Target, the YacC family pilotin-like protein from Enterobacterales: MKKFLQLMCLSTLLTWSASSLALTESEAEDMADLTAVFVFLKNDCGYQNLPNGQIRRALVFFAQQNQWDLSNYETYNMKALGEDSYRDLSGIAIPTAKKCKALARDSLSLLAYVK

Starting binder, a nanobody numbered sequentially along its chain: EVQLLESGGGLVQPGGSLRLSCAASGRDSFSFATGWFRQAPGKGREFVATIRLISGRTYYGDSVKGRFTISRDNSKNTAYLQMNSLRAEDTAVYYCAAARMPIGGYAAPEFYDYWGQGTQVTVSS

Predicted structure:
């Protein structure tokens, strides 16, 4: 949203820095973490009716808004990364009800940008 | 709502240690990353350290690697910055920052959504 300034877009295109070449390890981790949040909301927080398609579109939209280059996506084992993130999220020593409340507040709004 | 409150700053001699705390108000706050930045007079904010909540992975600025350690106590919703072997160049206001969403990066202020008011650290010979 704040990244739609046309002058900044032109300058960004001319630099062709590492950010335009491929998904970084940190960005792949963030994709996995966000995936795990939506899985946690569906499986552990009572949001079982969230459509998987809308979740996937929201993740792609999020990556596009951050200008992440997904061209090397398949070089990461994203299924394994997502499963690891879900296990780690589930294992954080915070009560599940509190996780659900905070994550729903902060993450469900992303779904409003897609349908 | 989330507010970040830094504490633990003060005056210390070179070679000394301080531990900064960043407490999030509200027991229900949850952040994908918590980080520390610092700002000396007349300079921009410099990245110090960040910790990722889910993975626990930590990242440090080059000027502090090996001397500073970031950690998190989830039961207290508090992040800590242990600062050892302090130098005059470490004198700055230290700001805690948090990101509510995955951020794609860690070392620049624009990746963080919430900021504390800052705590002064002064290292003086």
């Amino acid at each position: 949203m704040k990244k739609f300034l046309q002058l900044m877009c032109l300058s960004t295109l001319l630099t062709w820095s590492a950010s335009s070449l491929a998904l970084t390890e940190s960005e792949a981790e963030d994709m996995a973490d966000l995936t795990a949040v939506f899985v946690f909301l569906k499986n552990d927080c009572g949001y079982q009716n969230l459509p998987n398609g809308q979740i996937r579109r929201a993740l792609v939209f999020f990556a596009q808004q951050n200008q992440w280059d997904l061209s090397n996506y398949e070089t990461y084992n994203m299924k394994a990364l997502g499963e690891d993130s879900y296990r780690d999220l589930s294992g954080i020593a915070i009560p599940t009800a509190k996780k659900c409340k905070a994550l729903a507040r902060d993450s469900l709004s992303l779904l409003a940008y897609v349908k | 709502e989330v507010q970040l409150l830094e504490s633990g700053g003060g005056l210390v001699q070179p070679g000394g240690s301080l531990r900064l705390s960043c407490a999030a108000s509200g027991r229900d706050s949850f952040s994908f990353a918590t980080g520390w930045f610092r700002q000396a007079p007349g300079k921009g904010r410099e990245f110090v350290a960040t910790i990722r909540l889910i993975s626990g992975r930590t990242y440090y600025g080059d000027s502090v690697k090996g001397r500073f350690t970031i950690s998190r106590d989830n039961s207290k919703n508090t992040a800590y910055l242990q600062m050892n072997s302090l130098r005059a160049e470490d004198t700055a206001v230290y700001y805690c920052a948090a990101a509510r969403m995955p951020i794609g990066g860690y070392a620049a202020p624009e990746f963080y959504d919430y900021w504390g008011q800052g705590t002064q650290v002064t290292v003086s010979s």

The site was largely helical. It combined an acidic stretch of the target (Glu29, Asp30, Asp33) with hydrophobic surface (Leu34, Val37, Leu89, Ile92, Leu103), and all three of the binder's CDR loops reached it. The structures were computed models, and every effect on binding was a prediction drawn from them, never a measurement. Each variant was built on the baseline, the best design up to that point.

## Variant 1

Carrying R57Y, I103Y and G104N, the binder was predicted to bind worse than the starting design. In CDR2, Tyr57 only packed against target Glu29, where arginine had formed a salt bridge. The CDR3 replacements reached target Asn66, Glu27 and Trp68 but gave up backbone hydrogen bonds to Asp30, apparently a poor exchange.

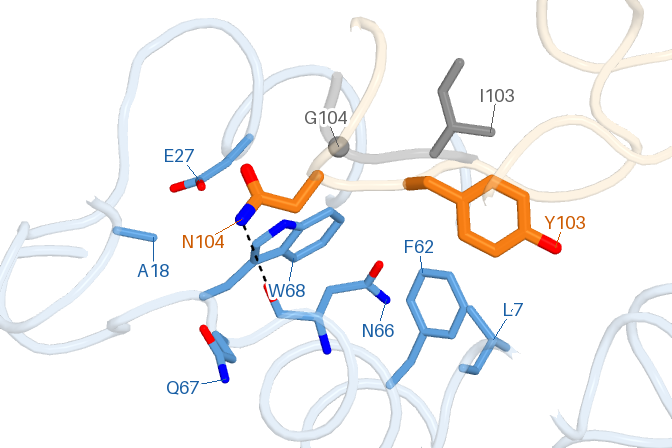
G104N and I103Y near target Glu27, Asn66 and Trp68, with old side chains gray, new ones orange and target residues blue. Each close-up shows one of several predicted models, with close polar atoms joined by dashes; a bond that most other predictions lack is treated as absent in the text.

## Variant 2

There was reason to expect stronger binding from L53W and I103P, and both were carried forward. The larger Trp53 in CDR2 covered target Leu89 as well as Ile92. Pro103 lost the backbone bond to target Asp30 but may have stiffened CDR3, where Met101 now met target Phe62.

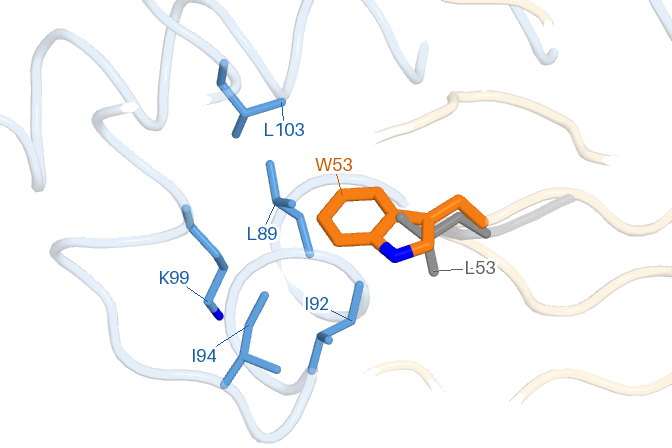
L53W with target Leu89 and Ile92.

## Variant 3

The CDR3 replacements M101R, G105D and Y106H greatly loosened the predicted hold. Arg101 abandoned methionine's packing on target Leu34 and Phe62, and Asp105 found no steady partner. His106 hydrogen-bonded to target Ser26, but the binder's Gly104 lost its backbone bond to Asp30.

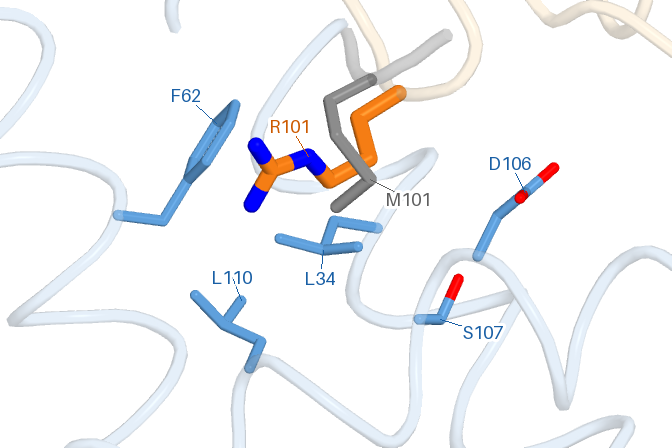
M101R with target Leu34, Phe62, Asp106 and Leu110.

## Variant 4

Together, S31Y, T34M and R57K tended to improve modelled binding, and they entered the baseline. Neither CDR1 position had a steady target contact before or after. Lys57 kept the salt bridge to target Glu29 and added Glu25, while the binder's Arg52 gained one to Asp33. Better charge pairing plausibly outweighed losses such as Trp53's contact with target Leu89.

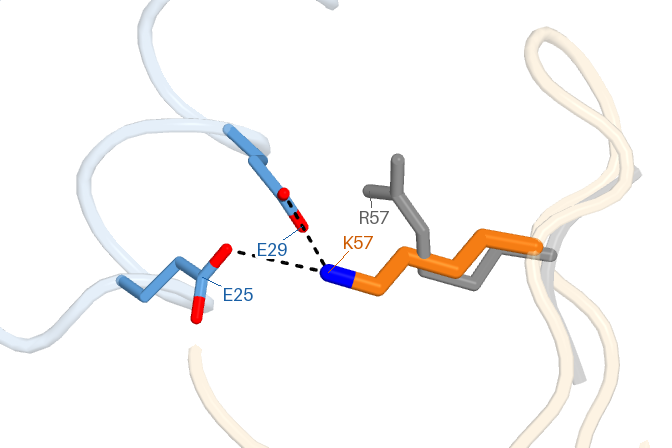
R57K with target Glu25 and Glu29.

## Variant 5

After Y59S and R100F, predicted binding was sharply reduced. The short Ser59 in CDR2 lost tyrosine's hydrogen bond to target Glu29. In CDR3, uncharged Phe100 could not replace arginine's salt bridge to target Asp106. Either loss could have contributed.

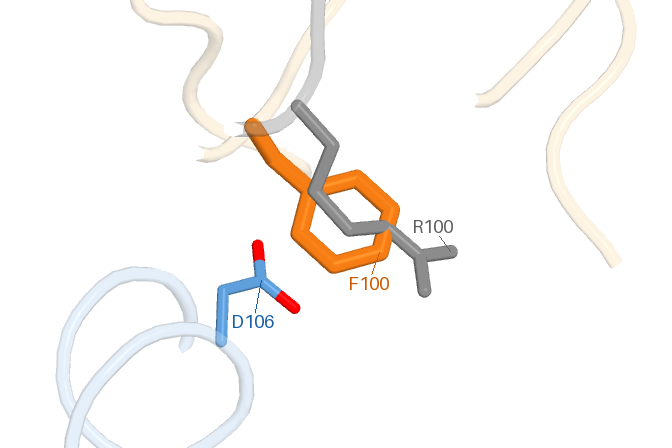
R100F with target Asp106.

## Variant 6

With M101R, Y106H and A107G, the binder was predicted to bind far worse than the baseline. Arg101 merely grazed target Phe62, against which methionine had packed, and the binder's Pro102 lost target Leu34. Positions 106 and 107 remained marginal to the interface, leaving the cause uncertain.

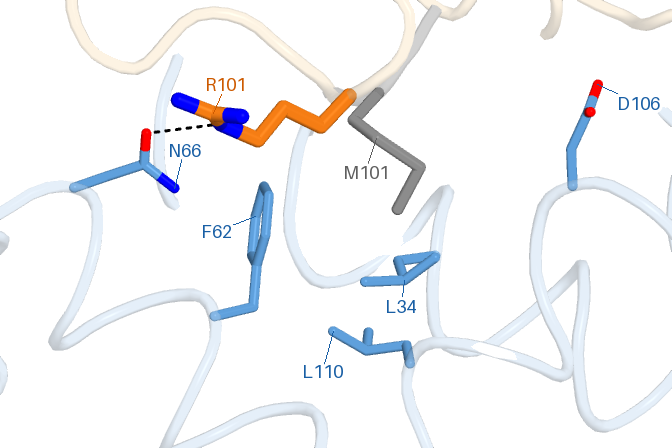
M101R with target Leu34 and Phe62.

## Variant 7

S55H and P103N were expected to make binding much weaker. His55 in CDR2 gained a hydrogen bond to target Asp33, while Asn103, like proline, touched the target only lightly. The contacts did not explain the decline, although CDR3 may have lost useful rigidity.

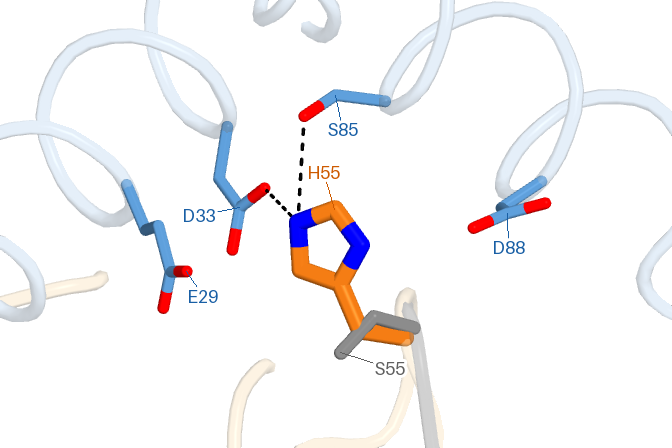
S55H with target Asp33 and Asp88.

## Variant 8

The change to D28G and P102F gave a far looser modelled hold. In CDR1, Gly28 kept a backbone bond to target Arg105 but lacked the carboxylate that had paired with Lys98. Bulky Phe102 retained target Leu34 and Phe62 and exchanged Asp30 for Leu110, evidently without net benefit.

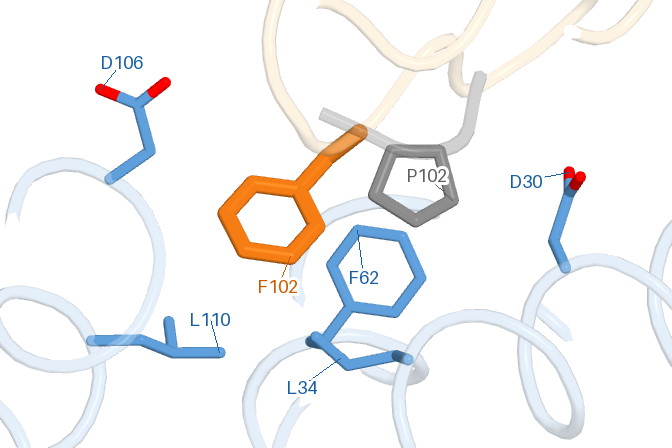
P102F with target Asp30, Leu34, Phe62 and Leu110.

## Variant 9

I54T with G105R tended to worsen predicted binding greatly. Ile54 in CDR2 had nestled against target Asp33, Ser85, Asp88 and Leu89, and the smaller, polar threonine scarcely engaged that surface. Arg105 only brushed target Asn66 and Gln67, so lost packing seemed the likelier cause.

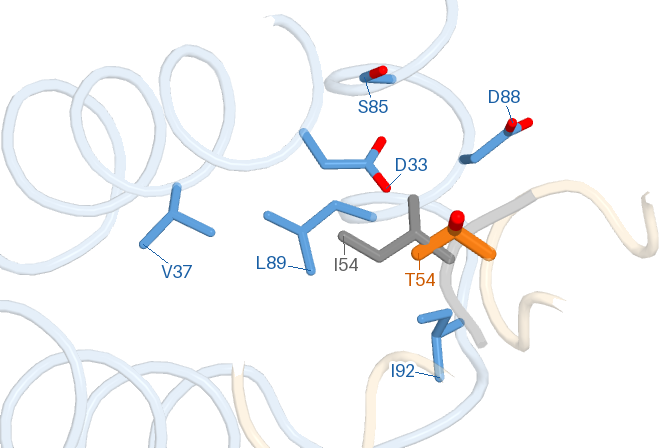
I54T with target Asp33, Ser85, Asp88 and Leu89.

## Variant 10

Computed binding after S29W and I54A was much reduced. Ala54 kept only a faint contact with target Asp88, Trp29 in CDR1 found no steady partner, and the binder shifted on the target. This again suggested that position 54 needed hydrophobic bulk.

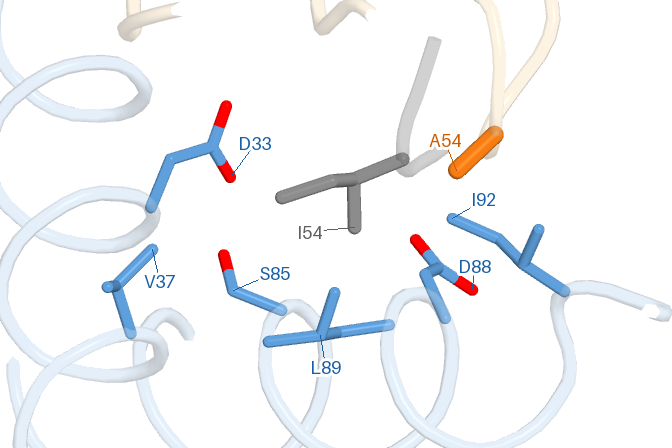
I54A with target Asp33, Ser85, Asp88 and Leu89.

## Variant 11

Carrying M101R, Y106H and F111K, the binder fared far worse than the baseline in predicted binding. Arg101 traded packing on target Phe62 for hydrogen bonds to Ser109 and the Asp106 backbone. His106 bonded to target Ser26, and Lys111 in CDR3 to Asn66. The added polar contacts therefore gave no account of the decline.

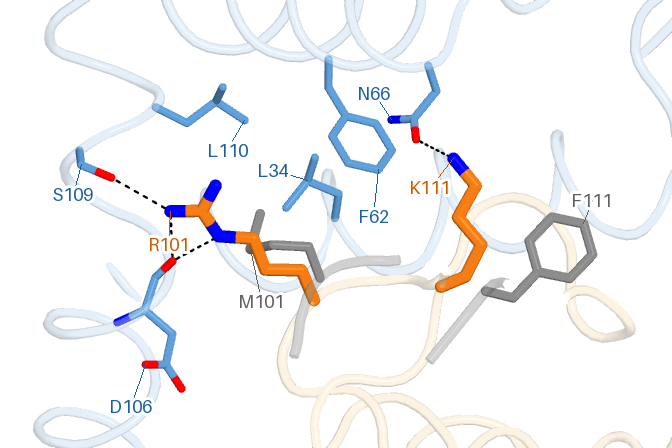
M101R and F111K with target Phe62, Asn66, Asp106 and Ser109.

## Variant 12

There was reason to expect much weaker binding from Y59L and G104Y. Leu59 replaced a hydrogen bond to target Glu29 with packing. Tyr104 reached hydrophobic target residues, including Leu34, Val37 and Phe62, but lost glycine's backbone bond to Asp30. The pose shifted, perhaps because the ring did not fit the original arrangement.

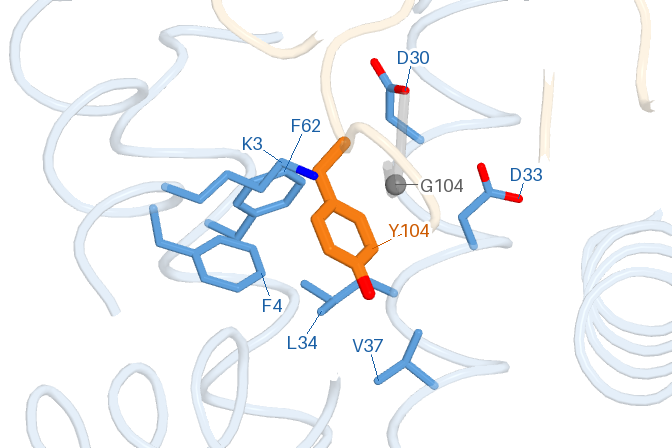
G104Y with target Asp30, Leu34, Val37 and Phe62, the old binder laid onto the new pose.

## Variant 13

The replacements S29P and M101P loosened the predicted hold. Pro29 lost serine's faint contacts with target Ala102 and Arg105. Pro101 no longer packed on target Phe62, probably because it lacked methionine's reach.

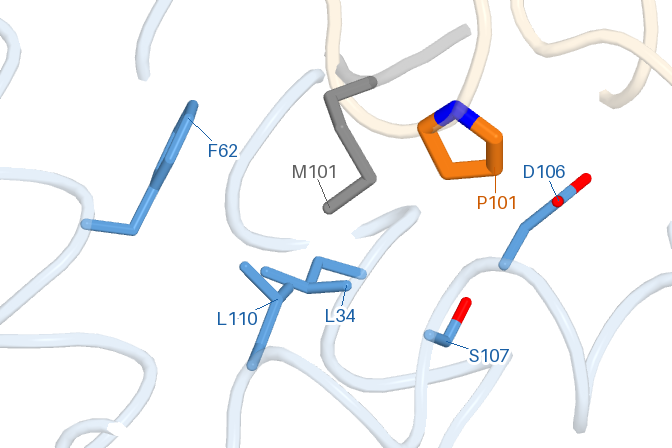
M101P with target Phe62, Asp106 and Ser107.

## Variant 14

R52V with G104F tended to worsen modelled binding severely. The variant could not be placed reliably on the target, so its contacts were unknown. Valine removed the CDR2 charge that had paired with target Glu29, Asp30 and Asp33, and phenylalanine added bulk where glycine's backbone had bonded to Asp30.

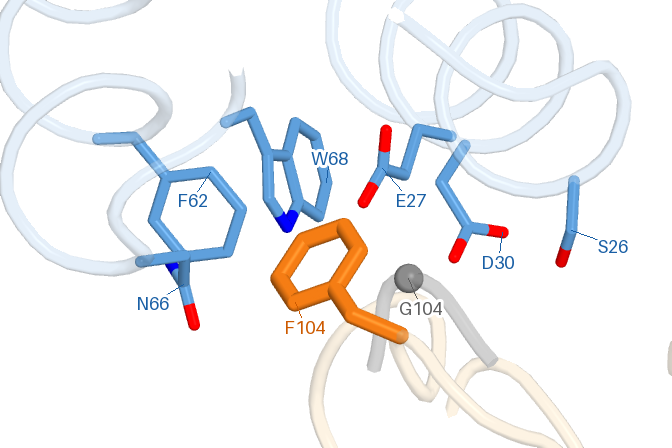
G104F with target Ser26, Asp30 and Trp68, the variant laid onto the earlier design's pose.

## Variant 15

Predicted binding after R27Y and K57D was reduced. Tyr27 in CDR1 removed a positive charge near target Arg105 and packed on Lys98. Asp57, however, replaced salt bridges to target Glu25 and Glu29 with a like charge beside Glu29, probably the greater effect.

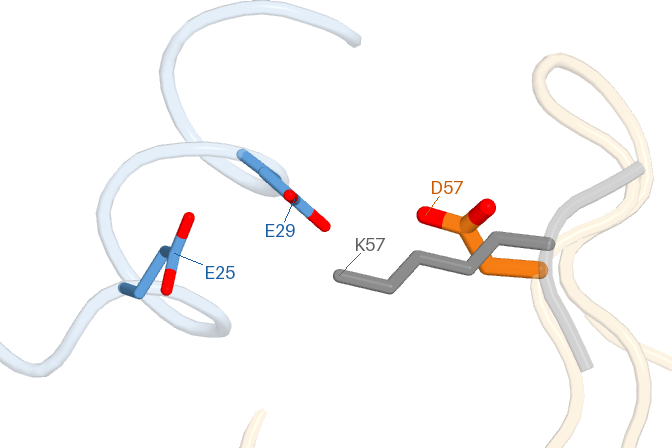
K57D with target Glu25 and Glu29.

## Variant 16

Carrying M101R and G105D, the binder was predicted to bind better, and it became the baseline. Arg101 preserved packing on target Phe62 and hydrogen-bonded to Ser109. Asp105 had no steady partner, and Tyr59 lost its bond to target Glu29, but the binder's Tyr106 settled against Ser26 and bonded to Asp30. Every earlier M101R variant had also carried Y106H, which implicated the histidine in their decline.

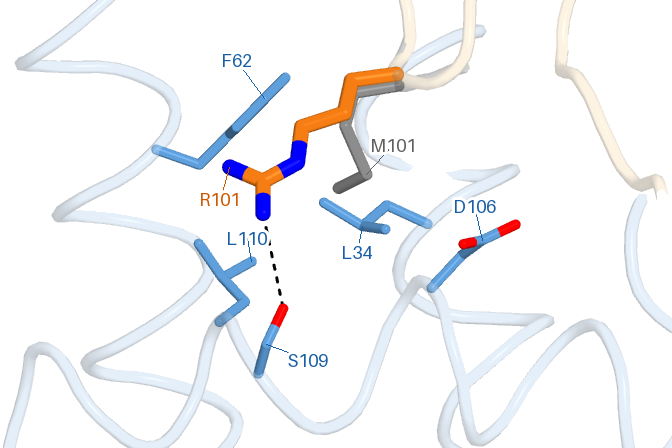
M101R with target Phe62 and Ser109.

## Variant 17

R101M, A107G and F111K were expected to strengthen binding, and all were retained. The restored Met101 gave up the bond to target Ser109 but packed on Leu34 as well as Phe62. Lys111 turned phenylalanine's faint contact with target Asn66 into a hydrogen bond, while position 107 still had no steady contact. Their individual shares could not be separated.

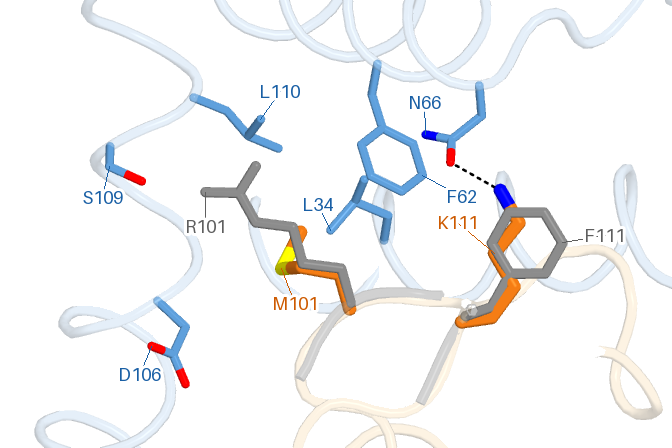
R101M and F111K with target Leu34, Phe62, Asn66 and Ser109.

## Variant 18

The change to R52H and Y59I left the computed hold looser. Histidine, shorter and mostly neutral, offered only a hydrogen bond to target Asp33, where arginine had formed salt bridges across Glu29, Asp30 and Asp33. Ile59 lost only faint contacts, making position 52 the likelier cause.

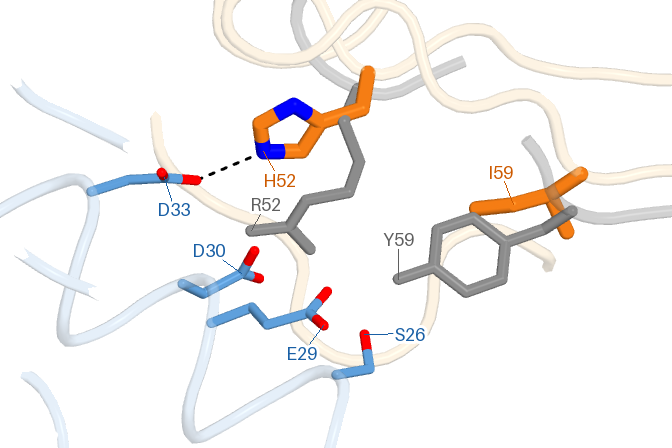
R52H and Y59I with target Ser26, Glu29, Asp30 and Asp33.

## Variant 19

M101L with P103T tended to worsen predicted binding greatly. Branched Leu101 kept target Phe62 but exchanged Leu34 for Leu110, and Thr103, like proline, made only light contacts. The binder's Gly104 and Tyr106 both lost their contacts with target Ser26, suggesting that CDR3 had been disturbed.

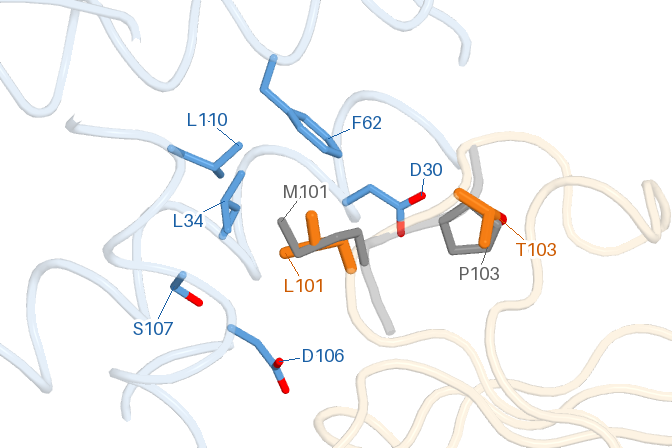
M101L and P103T with target Asp30, Leu34, Phe62 and Leu110.

## The final design and its target

Variant 17 was the best overall, with a confidently modelled interface and far better predicted binding than the start. It carried S31Y, T34M, L53W, R57K, I103P, G105D, A107G and F111K.

Final sequence: EVQLLESGGGLVQPGGSLRLSCAASGRDSFYFAMGWFRQAPGKGREFVATIRWISGKTYYGDSVKGRFTISRDNSKNTAYLQMNSLRAEDTAVYYCAAARMPPGDYGAPEKYDYWGQGTQVTVSS

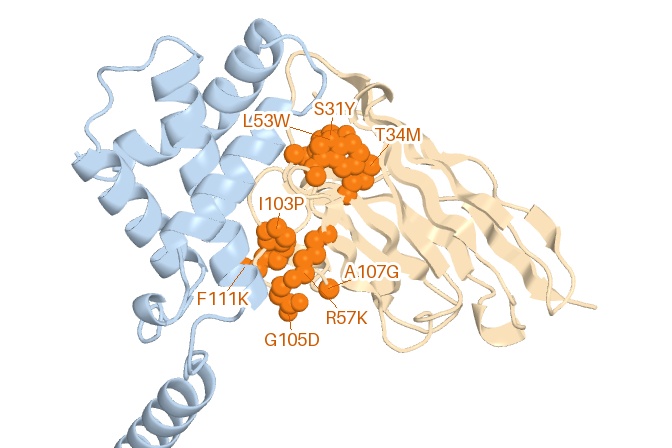
The final complex, with the target pale blue, the binder pale orange and side chains that differ from the start as orange spheres.

The predictions favored positive side chains facing the target's acidic residues: Arg52 against Glu29, Asp30 and Asp33, Lys57 against Glu25 and Glu29, and Arg100 against Asp106. The binder's Asp28 supplied the opposite charge for target Lys101.

Hydrophobic packing came from the binder's Phe30 on target Leu89 and Leu103, Phe32 on Val37, and Ile54 on Leu89 and its neighbors. Position 101 appeared to need a long, flexible side chain reaching target Phe62, either methionine or, with Tyr106 present, arginine. Elsewhere in CDR3, the models favored prolines at 102 and 103, with the Gly104 backbone and Tyr106 hydrogen-bonded to target Asp30.

Although no replacement was tested alone, the predictions argued against removing or reversing the paired charges, shrinking Ile54, adding a side chain at 104, or placing histidine at 106, even when the variant gained new contacts.